Biochemist: Let's take an antibody Fv against the head vertex assembly chaperone of an unclassified Caudoviricetes phage. The target sequence, possibly one domain of the protein, is: MNLETFEETIHDQLTRLGGEVVSTVKPETRGYTVKLSVDSDMYDVTKFYTESDVATYSPQLVRAQVTNLYKALCQKVLDRNVGEGVLCLM
The starting heavy chain (HC) and light chain (LC), each numbered sequentially, are: VH: EVQLVESGGGLVQPGGSLRLSCAASGYRFREYVMHWVRQAPGKGLEWVGYNFRLFGQTNYNEKFKGRFTISSDKSKNTAYLQMNSLRAEDTAVYYCSRGANLTLLDYWGQGTLVTVSS VL: DIQMTQSPSSLSASVGDRVTITCRASQAIGNKLAWYQQKPGKAPKLLIYSASTLFTGVPSRFSGSGSGTDFTLTISSLQPEDFATYYCQEYYTSYATFGQGTKVEIK

In silico complex, binder last:
């Protein structure tokens, strides 16, 4: 997909997932860094996509990857608290 | 210091509605899960559900689904329990409690009494 | 759904006694078990989490043990302020399931 559709897919998936999570897509030398963050960037997770990844990945695959990053971000917030937590269920 | 203060309890008729509030202070409200737990007179603790605002998660004890709604207002550091279609068996002290983890309850409010009676 | 069963439902004990309360989960929950103390007219207080880790400010006479399905709360030398109801609770799932409680009374 093109870059605009890639960015729209990410933003739409976060809207579907809900909450206060935001995304940025930062251009790099050979691709893009996708960052999901919450609580004014106090917590974040990142994934790198090559230019080939963006061009060849389906929206369905990207939505699944965003969902996994979202869960990892949720777990990162929970792990700052007392004791080991359950997995963040979405 | 962590403080949780419930309010909004009182006497209500069967079939009525009531909204409970839980005012939180002494910690970063948005980083923690907020739970509601109730205790009928002379009975044990019964989990009602939670809200985790940052990730838009709300979860309920199946027993209350459809009648009770848990929400929060970040600007007021306040969690809410909306109770509809109340029955006599909903008579209890209602506590809010902070989830230190998703469902580990580290700090509790003093509770607010709800009495459902004709 | 996980069911939590405490034993006994009540007990009578004297100051200085060693008290043991058990909690059984209907499925394995690892070490995701908490114990709470509740005095009459008061909210519960967290005593122990992760089956055996004392919460801040909890006296060392309280201890917890177990993993999987079988868990124990022990008070090594009962004090007057320890007469209360004790609850176990699983936090393995996204539900918070409590045991039915164990009332510890003066003999």
């Amino acid at each position: 997909m093109n870059l605009e559709t890639f960015e729209e897919t990410i933003h739409d998936q976060l809207t579907r997932l809900g909450g206060e999570v935001v995304s940025t897509v930062k251009p790099e030398t050979r691709g893009y860094t996708v960052k999901l963050s919450v609580d004014s960037d106090m917590y974040d997770v990142t994934k790198f996509y090559t230019e080939s990844d963006v061009a060849t990945y389906s929206p369905q695959l990207v939505r699944a990857q965003v969902t996994n990053l979202y869960k990892a971000l949720c777990q990162k917030v929970l792990d700052r608290n007392v004791g080991e937590g359950v997995l963040c269920l979405m | 210091e962590v403080q949780l203060v419930e309010s909004g309890g009182g006497l209500v008729q069967p079939g009525g509605s009531l909204r409970l509030s839980c005012a939180a202070s002494g910690y970063r409200f948005r980083e923690y899960v907020m739970h509601w737990v109730r205790q009928a007179p002379g009975k044990g603790l019964e989990w009602v559900g939670y809200n985790f605002r940052l990730f838009g998660q709300t979860n309920y004890n199946e027993k209350f689904k459809g009648r009770f709604t848990i929400s929060s207002d970040k600007s007021k550091n306040t969690a809410y329990l909306q109770m509809n279609s109340l029955r006599a068996e909903d008579t209890a002290v209602y506590y809010c409690s902070r989830g230190a983890n998703l469902t580990l309850l580290d700090y509790w409010g003093q509770g607010t009494l709800v009495t459902v009676s004709s | 759904d996980i069911q939590m069963t405490q034993s006994p439902s009540s007990l009578s004990a004297s100051v200085g006694d060693r008290v043991t309360i058990t909690c059984r989960a209907s499925q394995a929950i690892g070490n995701k078990l908490a114990w709470y103390q509740q005095k009459p007219g008061k909210a519960p207080k967290l005593l122990i989490y992760s089956a055996s880790t004392l919460f801040t400010g909890v006296p060392s006479r309280f201890s917890g043990s177990g993993s999987g399905t079988d868990f124990t709360l022990t008070i090594s030398s009962l004090q007057p302020e320890d007469f209360a109801t004790y609850y176990c609770q699983e936090y393995y799932t996204s539900y918070a399931t409590f045991g039915q409680g164990t009332k510890v009374e003066i003999k």
How does this design sit?

Structural biologist: Mostly through its heavy chain. In CDR-H2, HC Phe55 packs among target Val21, Tyr70, Leu73, Cys74 and Val77, while HC Phe52 covers Cys74 and Leu78. HC Leu54 pairs backbone to backbone with target Glu20, and HC Arg53 forms a salt bridge with it. In CDR-H1, HC Arg28 and Arg30 pair with target Asp39, with HC Glu31 also nearby. CDR-H3 lies along target residues 81 to 86, and LC Tyr49 packs on Val82. Nothing here was measured in a laboratory: the structures are models, and each effect was called from a structure prediction model's interface score. A variant that does better becomes the parent sequence; otherwise the parent stands.

Biochemist: In CDR-H2, how does HC p.Leu54Tyr look for binding?

Structural biologist: Poor; predicted binding deteriorates sharply. Leu54 packs on target Glu20 and Val38 besides its backbone pairing, whereas Tyr54 has no reliably modelled position. The larger ring is probably hard to fit there.

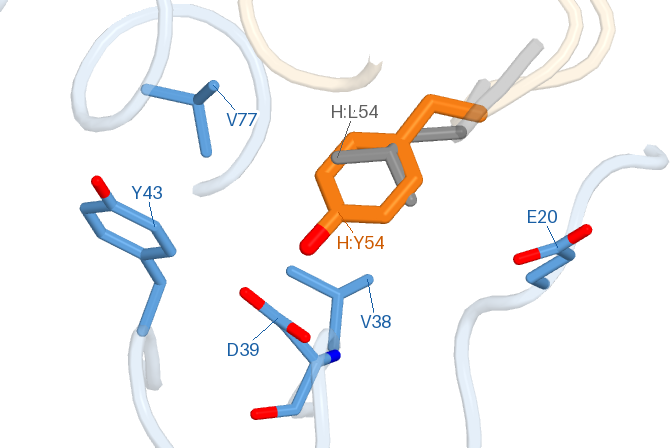
HC p.Leu54Tyr, with the old side chain gray, the new one orange and target residues, including Glu20 and Val38, blue. Throughout, dashed lines are the polar contacts of just the one model drawn; the text follows the consensus of the predictions, so the two can differ.

Biochemist: How would HC p.Gln57Leu/p.Asn101Gln, in CDR-H2 and CDR-H3, change the interaction with the target?

Structural biologist: It is predicted to strengthen it, so both replacements enter the parent sequence. The contacts don't explain why. The side chains of Gln57 and Asn101 hydrogen-bond to the backbones of target Leu89 and Gly83; Leu57 and Gln101 make only glancing contact with Cys74 and Leu78. The pair can't be separated, so neither replacement earns the credit alone.

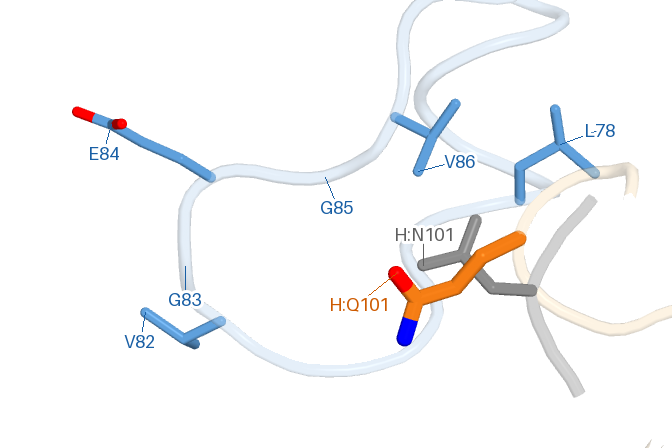
HC p.Asn101Gln beside target residues including Leu78, Gly83 and Gly85.

Biochemist: Is complex formation with the target favoured or disfavoured by HC p.Tyr50Asp, at the base of CDR-H2?

Structural biologist: Strongly disfavoured, according to the prediction. Neither Tyr50 nor Asp50 holds a steady target contact, and HC Ala100 even gains packing on Val82, so the interface doesn't account for the loss. Perhaps a small charged residue disturbs the surrounding loops.

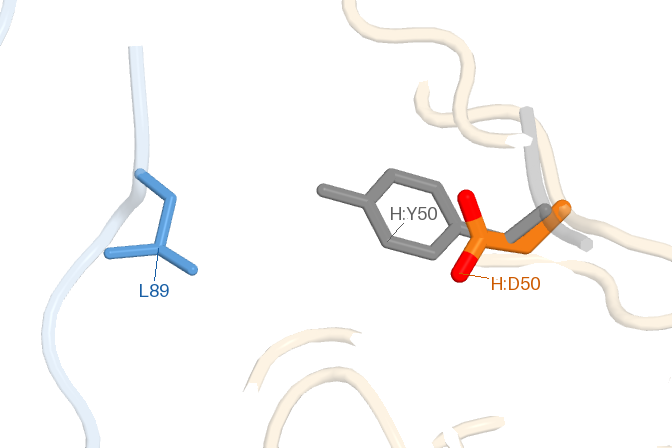
HC p.Tyr50Asp with target Leu89.

Biochemist: Is HC p.Phe52Leu/LC p.Ser94Ala expected to increase the affinity of the binder for the target?

Structural biologist: No; a large decrease is expected. Phe52 packs on target Cys74 and Leu78, while Leu52 can't be placed with confidence. Leucine is greasy too, but it lacks the broad ring, which may matter here. LC Ser94 has no steady target contact, though its share in the result remains untested.

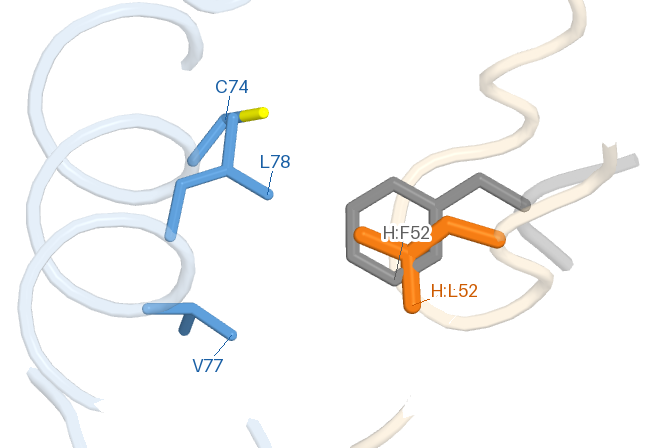
HC p.Phe52Leu near target Cys74, Val77 and Leu78.

Biochemist: Characterise the binding outcome of HC p.Arg53His.

Structural biologist: Impaired binding, by prediction, though not among the heaviest losses. Arg53 has a salt bridge with target Glu20. His53 keeps a hydrogen bond and some packing there, but histidine is often uncharged, so a weaker attraction to the acid is a reasonable inference.

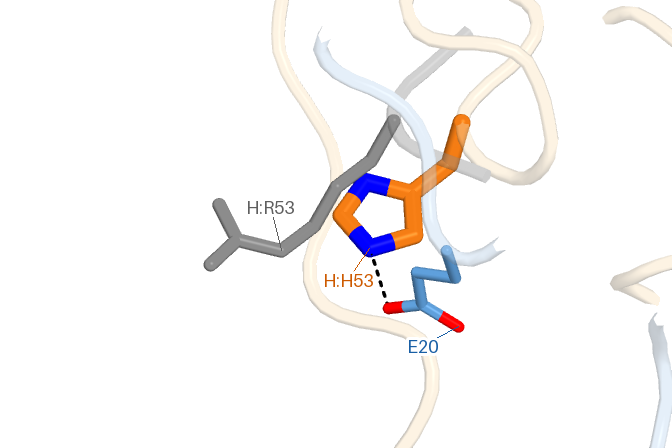
HC p.Arg53His facing target Glu20.

Biochemist: What's the binding outcome of HC p.Phe55Trp/p.Leu102Ala?

Structural biologist: A large predicted reduction. Phe55 fills the greasy patch around target Leu73 and Cys74, and its backbone hydrogen-bonds to Tyr70. The model gives no dependable position for Trp55, whose bulk may exceed the space. Leu102 only grazes Leu78 and Leu89, but the pair leaves the blame unassigned.

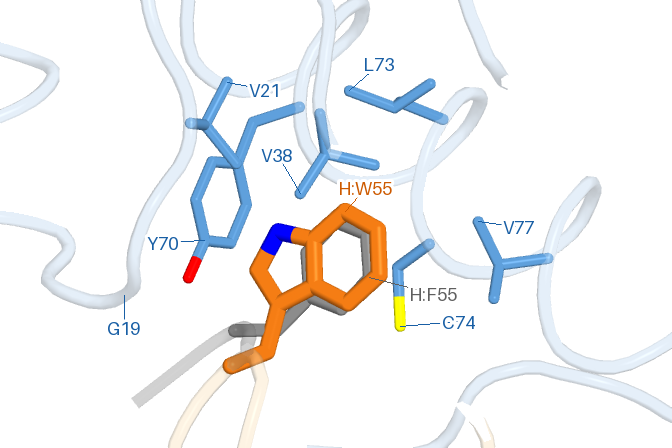
HC p.Phe55Trp among target residues including Val21, Tyr70, Leu73 and Cys74.

Biochemist: How does HC p.Arg53Tyr/p.Leu57Ile look for binding?

Structural biologist: Poor; binding is predicted to deteriorate, plainly rather than drastically. Tyr53 hydrogen-bonds to and packs on target Glu20, but gives up arginine's salt bridge, a likely cost. Ile57 lightly touches more residues than Leu57 does, including Cys88 and Met90, without rescuing the pair.

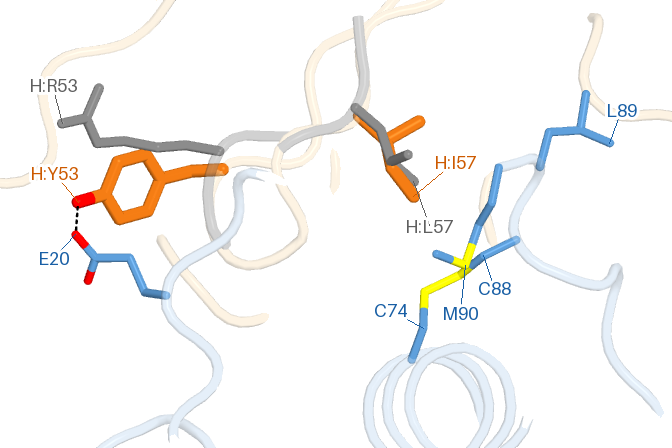
HC p.Arg53Tyr/p.Leu57Ile with target residues including Glu20, Cys74 and Met90.

Biochemist: How would HC p.Tyr32Ala/p.Leu54Pro change the interaction with the target?

Structural biologist: It would weaken it greatly, on the model's reckoning, and the whole pose shifts. Tyr32 packs on target Arg80; Ala32 reaches nothing steadily. Pro54 moves onto Val77, and HC Phe55 takes over the backbone pairing with Glu20, while HC Arg53 loses its salt bridge there. Proline's constrained backbone may be part of the trouble, but the two replacements can't be untangled.

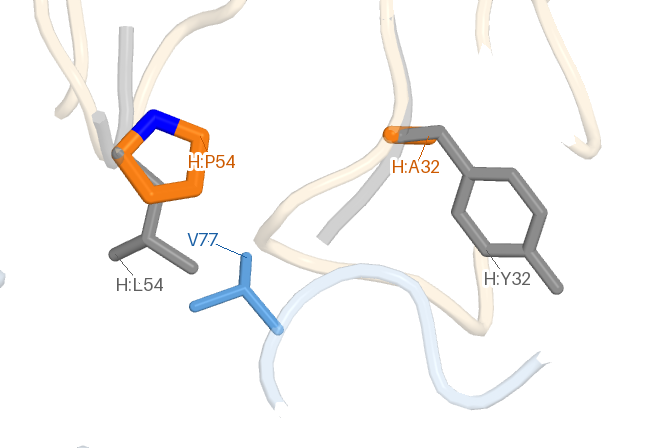
HC p.Tyr32Ala/p.Leu54Pro near target Val77, with the old binder laid onto the new pose.

Biochemist: Is complex formation with the target favoured or disfavoured by HC p.Tyr32Arg/p.Leu57Gln?

Structural biologist: Disfavoured, and heavily, in the prediction, despite added contacts. Arg32 hydrogen-bonds to and packs on target Asn81, and Gln57 reaches the backbone of Leu89. One possible cost is placing a positive charge where Tyr32 packs on the target's own Arg80. The pairing leaves that uncertain.

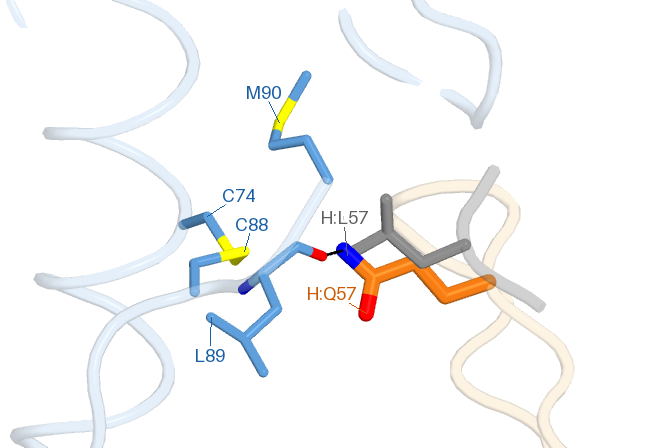
HC p.Leu57Gln near target Cys74, Cys88, Leu89 and Met90.

Biochemist: Is HC p.Phe52Ile/p.Leu54Asn expected to increase the affinity of the binder for the target?

Structural biologist: No; a large decrease is expected. Neither new side chain settles into a trustworthy position. Ile52 lacks the ring that covers target Cys74 and Leu78, and Asn54 puts a polar group where leucine packs on Val38. Either change could plausibly hurt.

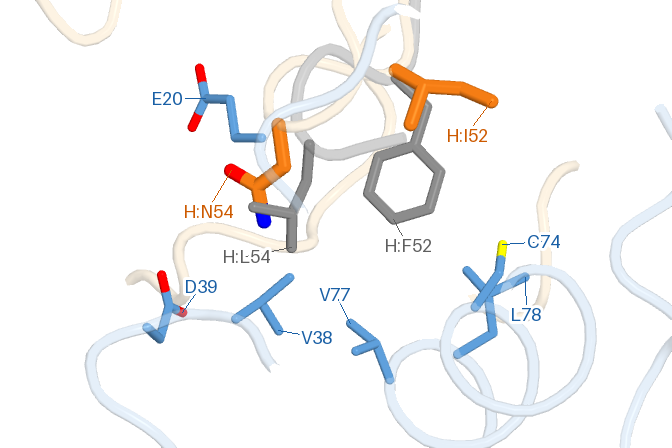
HC p.Phe52Ile/p.Leu54Asn laid onto the earlier pose, near target residues including Glu20, Val38, Cys74 and Leu78.

Biochemist: Characterise the binding outcome of HC p.Gly56Ile.

Structural biologist: Severely impaired binding, as predicted. Gly56 lies lightly against target Leu17, Gly18, Gly19 and Tyr70. Ile56 has no well-defined position, probably because a branched side chain is too bulky for such a close approach.

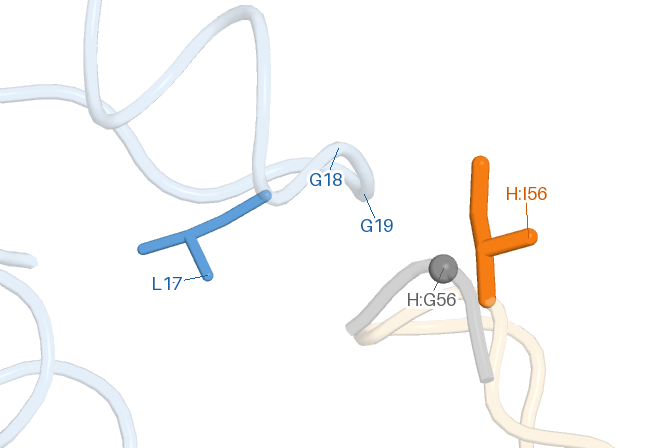
HC p.Gly56Ile beside target Leu17, Gly18 and Gly19.

Biochemist: What's the binding outcome of HC p.Tyr50Phe/p.Phe55Ile?

Structural biologist: A steep reduction, by prediction. Ile55 is smaller than Phe55 and has no aromatic face for the patch around target Tyr70 and Cys74, a plausible weakness. Tyr50 has no steady target contact, yet Phe50 might still contribute. Neither new residue is modelled with confidence.

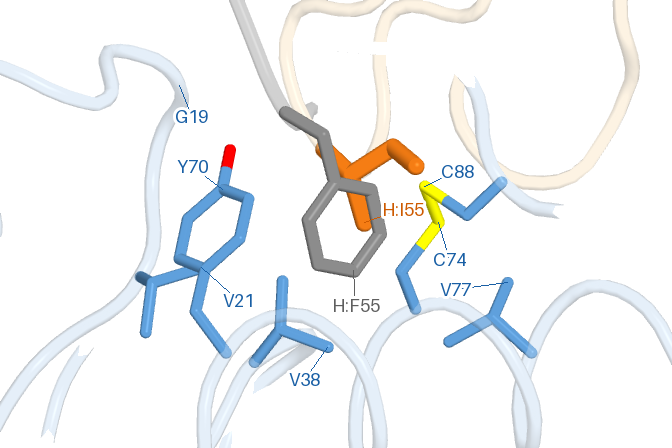
HC p.Phe55Ile among target residues including Val21, Tyr70, Cys74 and Val77.

Biochemist: Moving to CDR-H1, how does HC p.Glu31Tyr look for binding?

Structural biologist: Promising: predicted binding improves, and Tyr31 joins the parent sequence. Glu31 has a salt bridge with target Arg80 but sits close to Asp39, which is also negative. Tyr31 instead hydrogen-bonds to Asp39 and packs on Asp39, Tyr43 and Val77. Replacing repulsion with a neutral aromatic residue is the likely benefit, and here a single replacement carries the result.

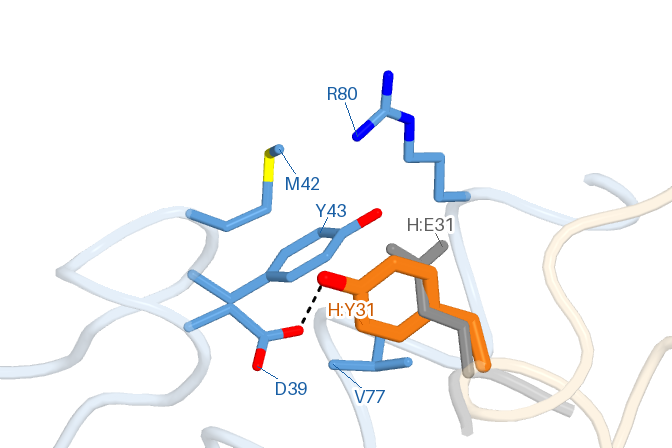
HC p.Glu31Tyr with target residues including Asp39, Tyr43, Val77 and Arg80.

Biochemist: How would HC p.Leu104Asn, in CDR-H3, change the interaction with the target?

Structural biologist: It would weaken it substantially, the prediction says. Leu104 packs on target Val82, but Asn104 makes no steady contact. A polar side chain is probably a poor partner for valine. Nearby, HC Tyr31 and Ala100 also lose their backbone hydrogen bonds to Asn81.

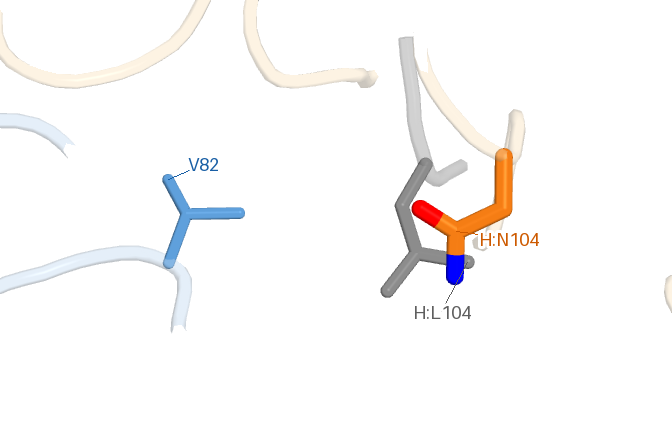
HC p.Leu104Asn beside target Val82.

Biochemist: Is complex formation with the target favoured or disfavoured by HC p.Leu54Gln/p.Leu102Phe?

Structural biologist: Strongly disfavoured, as modelled, although the local contacts look richer. Gln54 retains the backbone pairing with target Glu20 and adds a side-chain hydrogen bond to its backbone; Phe102 packs on Cys88 and Leu89. Elsewhere, HC Arg30 loses a salt bridge with Glu20, which may contribute, but the contacts give no clear answer.

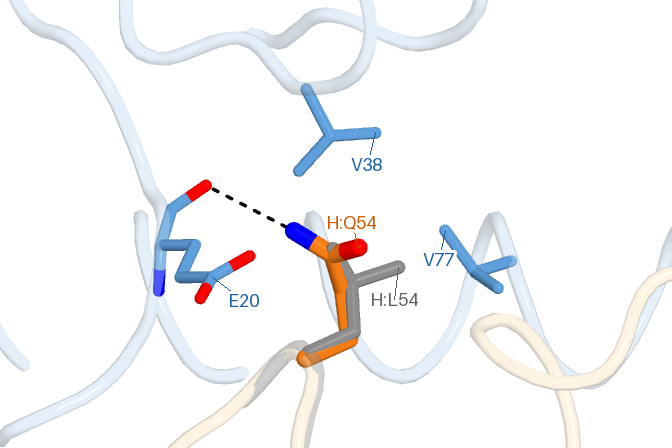
HC p.Leu54Gln near target Glu20, Val38 and Val77.

Biochemist: Is HC p.Tyr31Ser/p.Leu57Ile expected to increase the affinity of the binder for the target?

Structural biologist: No; a marked decrease is expected. Ser31 still hydrogen-bonds to target Asp39, but loses tyrosine's packing on Tyr43 and Val77, a likely cost of its small size. HC Arg28 gains a salt bridge with Asp39, which doesn't compensate. Ile57 may also play a part.

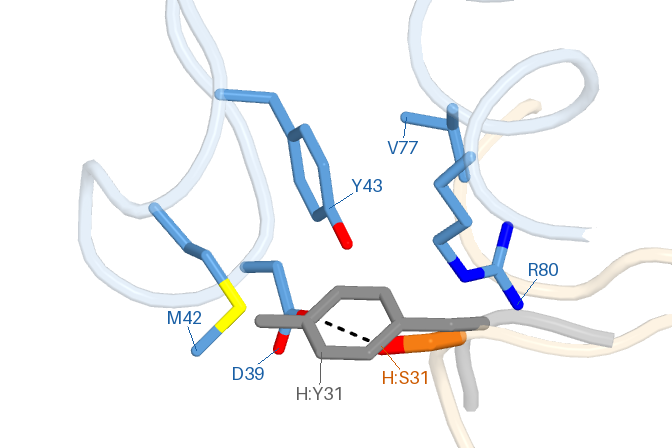
HC p.Tyr31Ser with target residues including Asp39, Tyr43, Val77 and Arg80.

Biochemist: Characterise the binding outcome of LC p.Tyr91Trp, in CDR-L3.

Structural biologist: Improved binding, by prediction, so Trp91 is carried forward. Tyr91 brushes target Val86; the larger Trp91 brushes Glu84 as well. The clearer gains are next door: HC Gln101 now hydrogen-bonds to Asp79 and the Leu78 backbone. How the tryptophan brings that about isn't evident from the contacts.

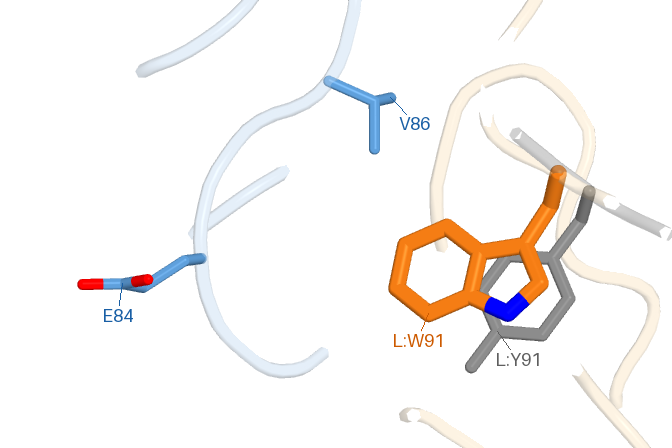
LC p.Tyr91Trp near target Glu84 and Val86.

Biochemist: Which sequence comes out best overall?

Structural biologist: The last parent sequence, predicted to be far better than the start. It carries HC p.Glu31Tyr/p.Gln57Leu/p.Asn101Gln and LC p.Tyr91Trp: VH: EVQLVESGGGLVQPGGSLRLSCAASGYRFRYYVMHWVRQAPGKGLEWVGYNFRLFGLTNYNEKFKGRFTISSDKSKNTAYLQMNSLRAEDTAVYYCSRGAQLTLLDYWGQGTLVTVSS VL: DIQMTQSPSSLSASVGDRVTITCRASQAIGNKLAWYQQKPGKAPKLLIYSASTLFTGVPSRFSGSGSGTDFTLTISSLQPEDFATYYCQEWYTSYATFGQGTKVEIK

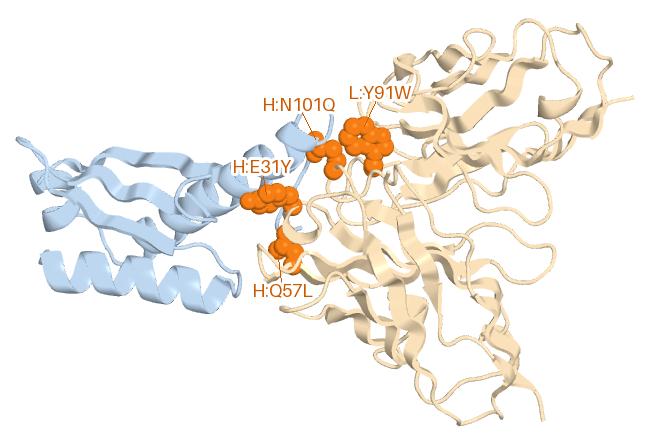
The whole final complex, with the target pale blue, the binder pale orange and the side chains that differ from the start shown as orange spheres.

Biochemist: So what does this target want from a binder?

Structural biologist: The predictions favour a CDR-H2 with aromatic residues at its greasy contacts. Phe55 and Phe52 cover the patch around target Cys74; every substitute tried at either lost, though always alongside another replacement. Keep Leu54: tyrosine fails there alone, and proline, asparagine and glutamine fail in pairs. Keep Gly56 small, and Arg53 positively charged to face Glu20.

In CDR-H1, a tyrosine at 31 suits Asp39 and its greasy neighbours better than glutamate does, and serine fares badly in a pair. Tyr32 is also best kept, though both of its substitutes were tested in company. In CDR-H3, Leu104 should stay greasy against Val82. Leu57 and Gln101 are favoured together, their separate shares unknown, while LC Trp91 is favoured on its own evidence.

Avoid negative charge beside Asp39, bulk at Gly56 and an acid at Tyr50, which matters despite touching nothing steadily. And don't simply count contacts: several variants gain some and are still predicted to bind worse.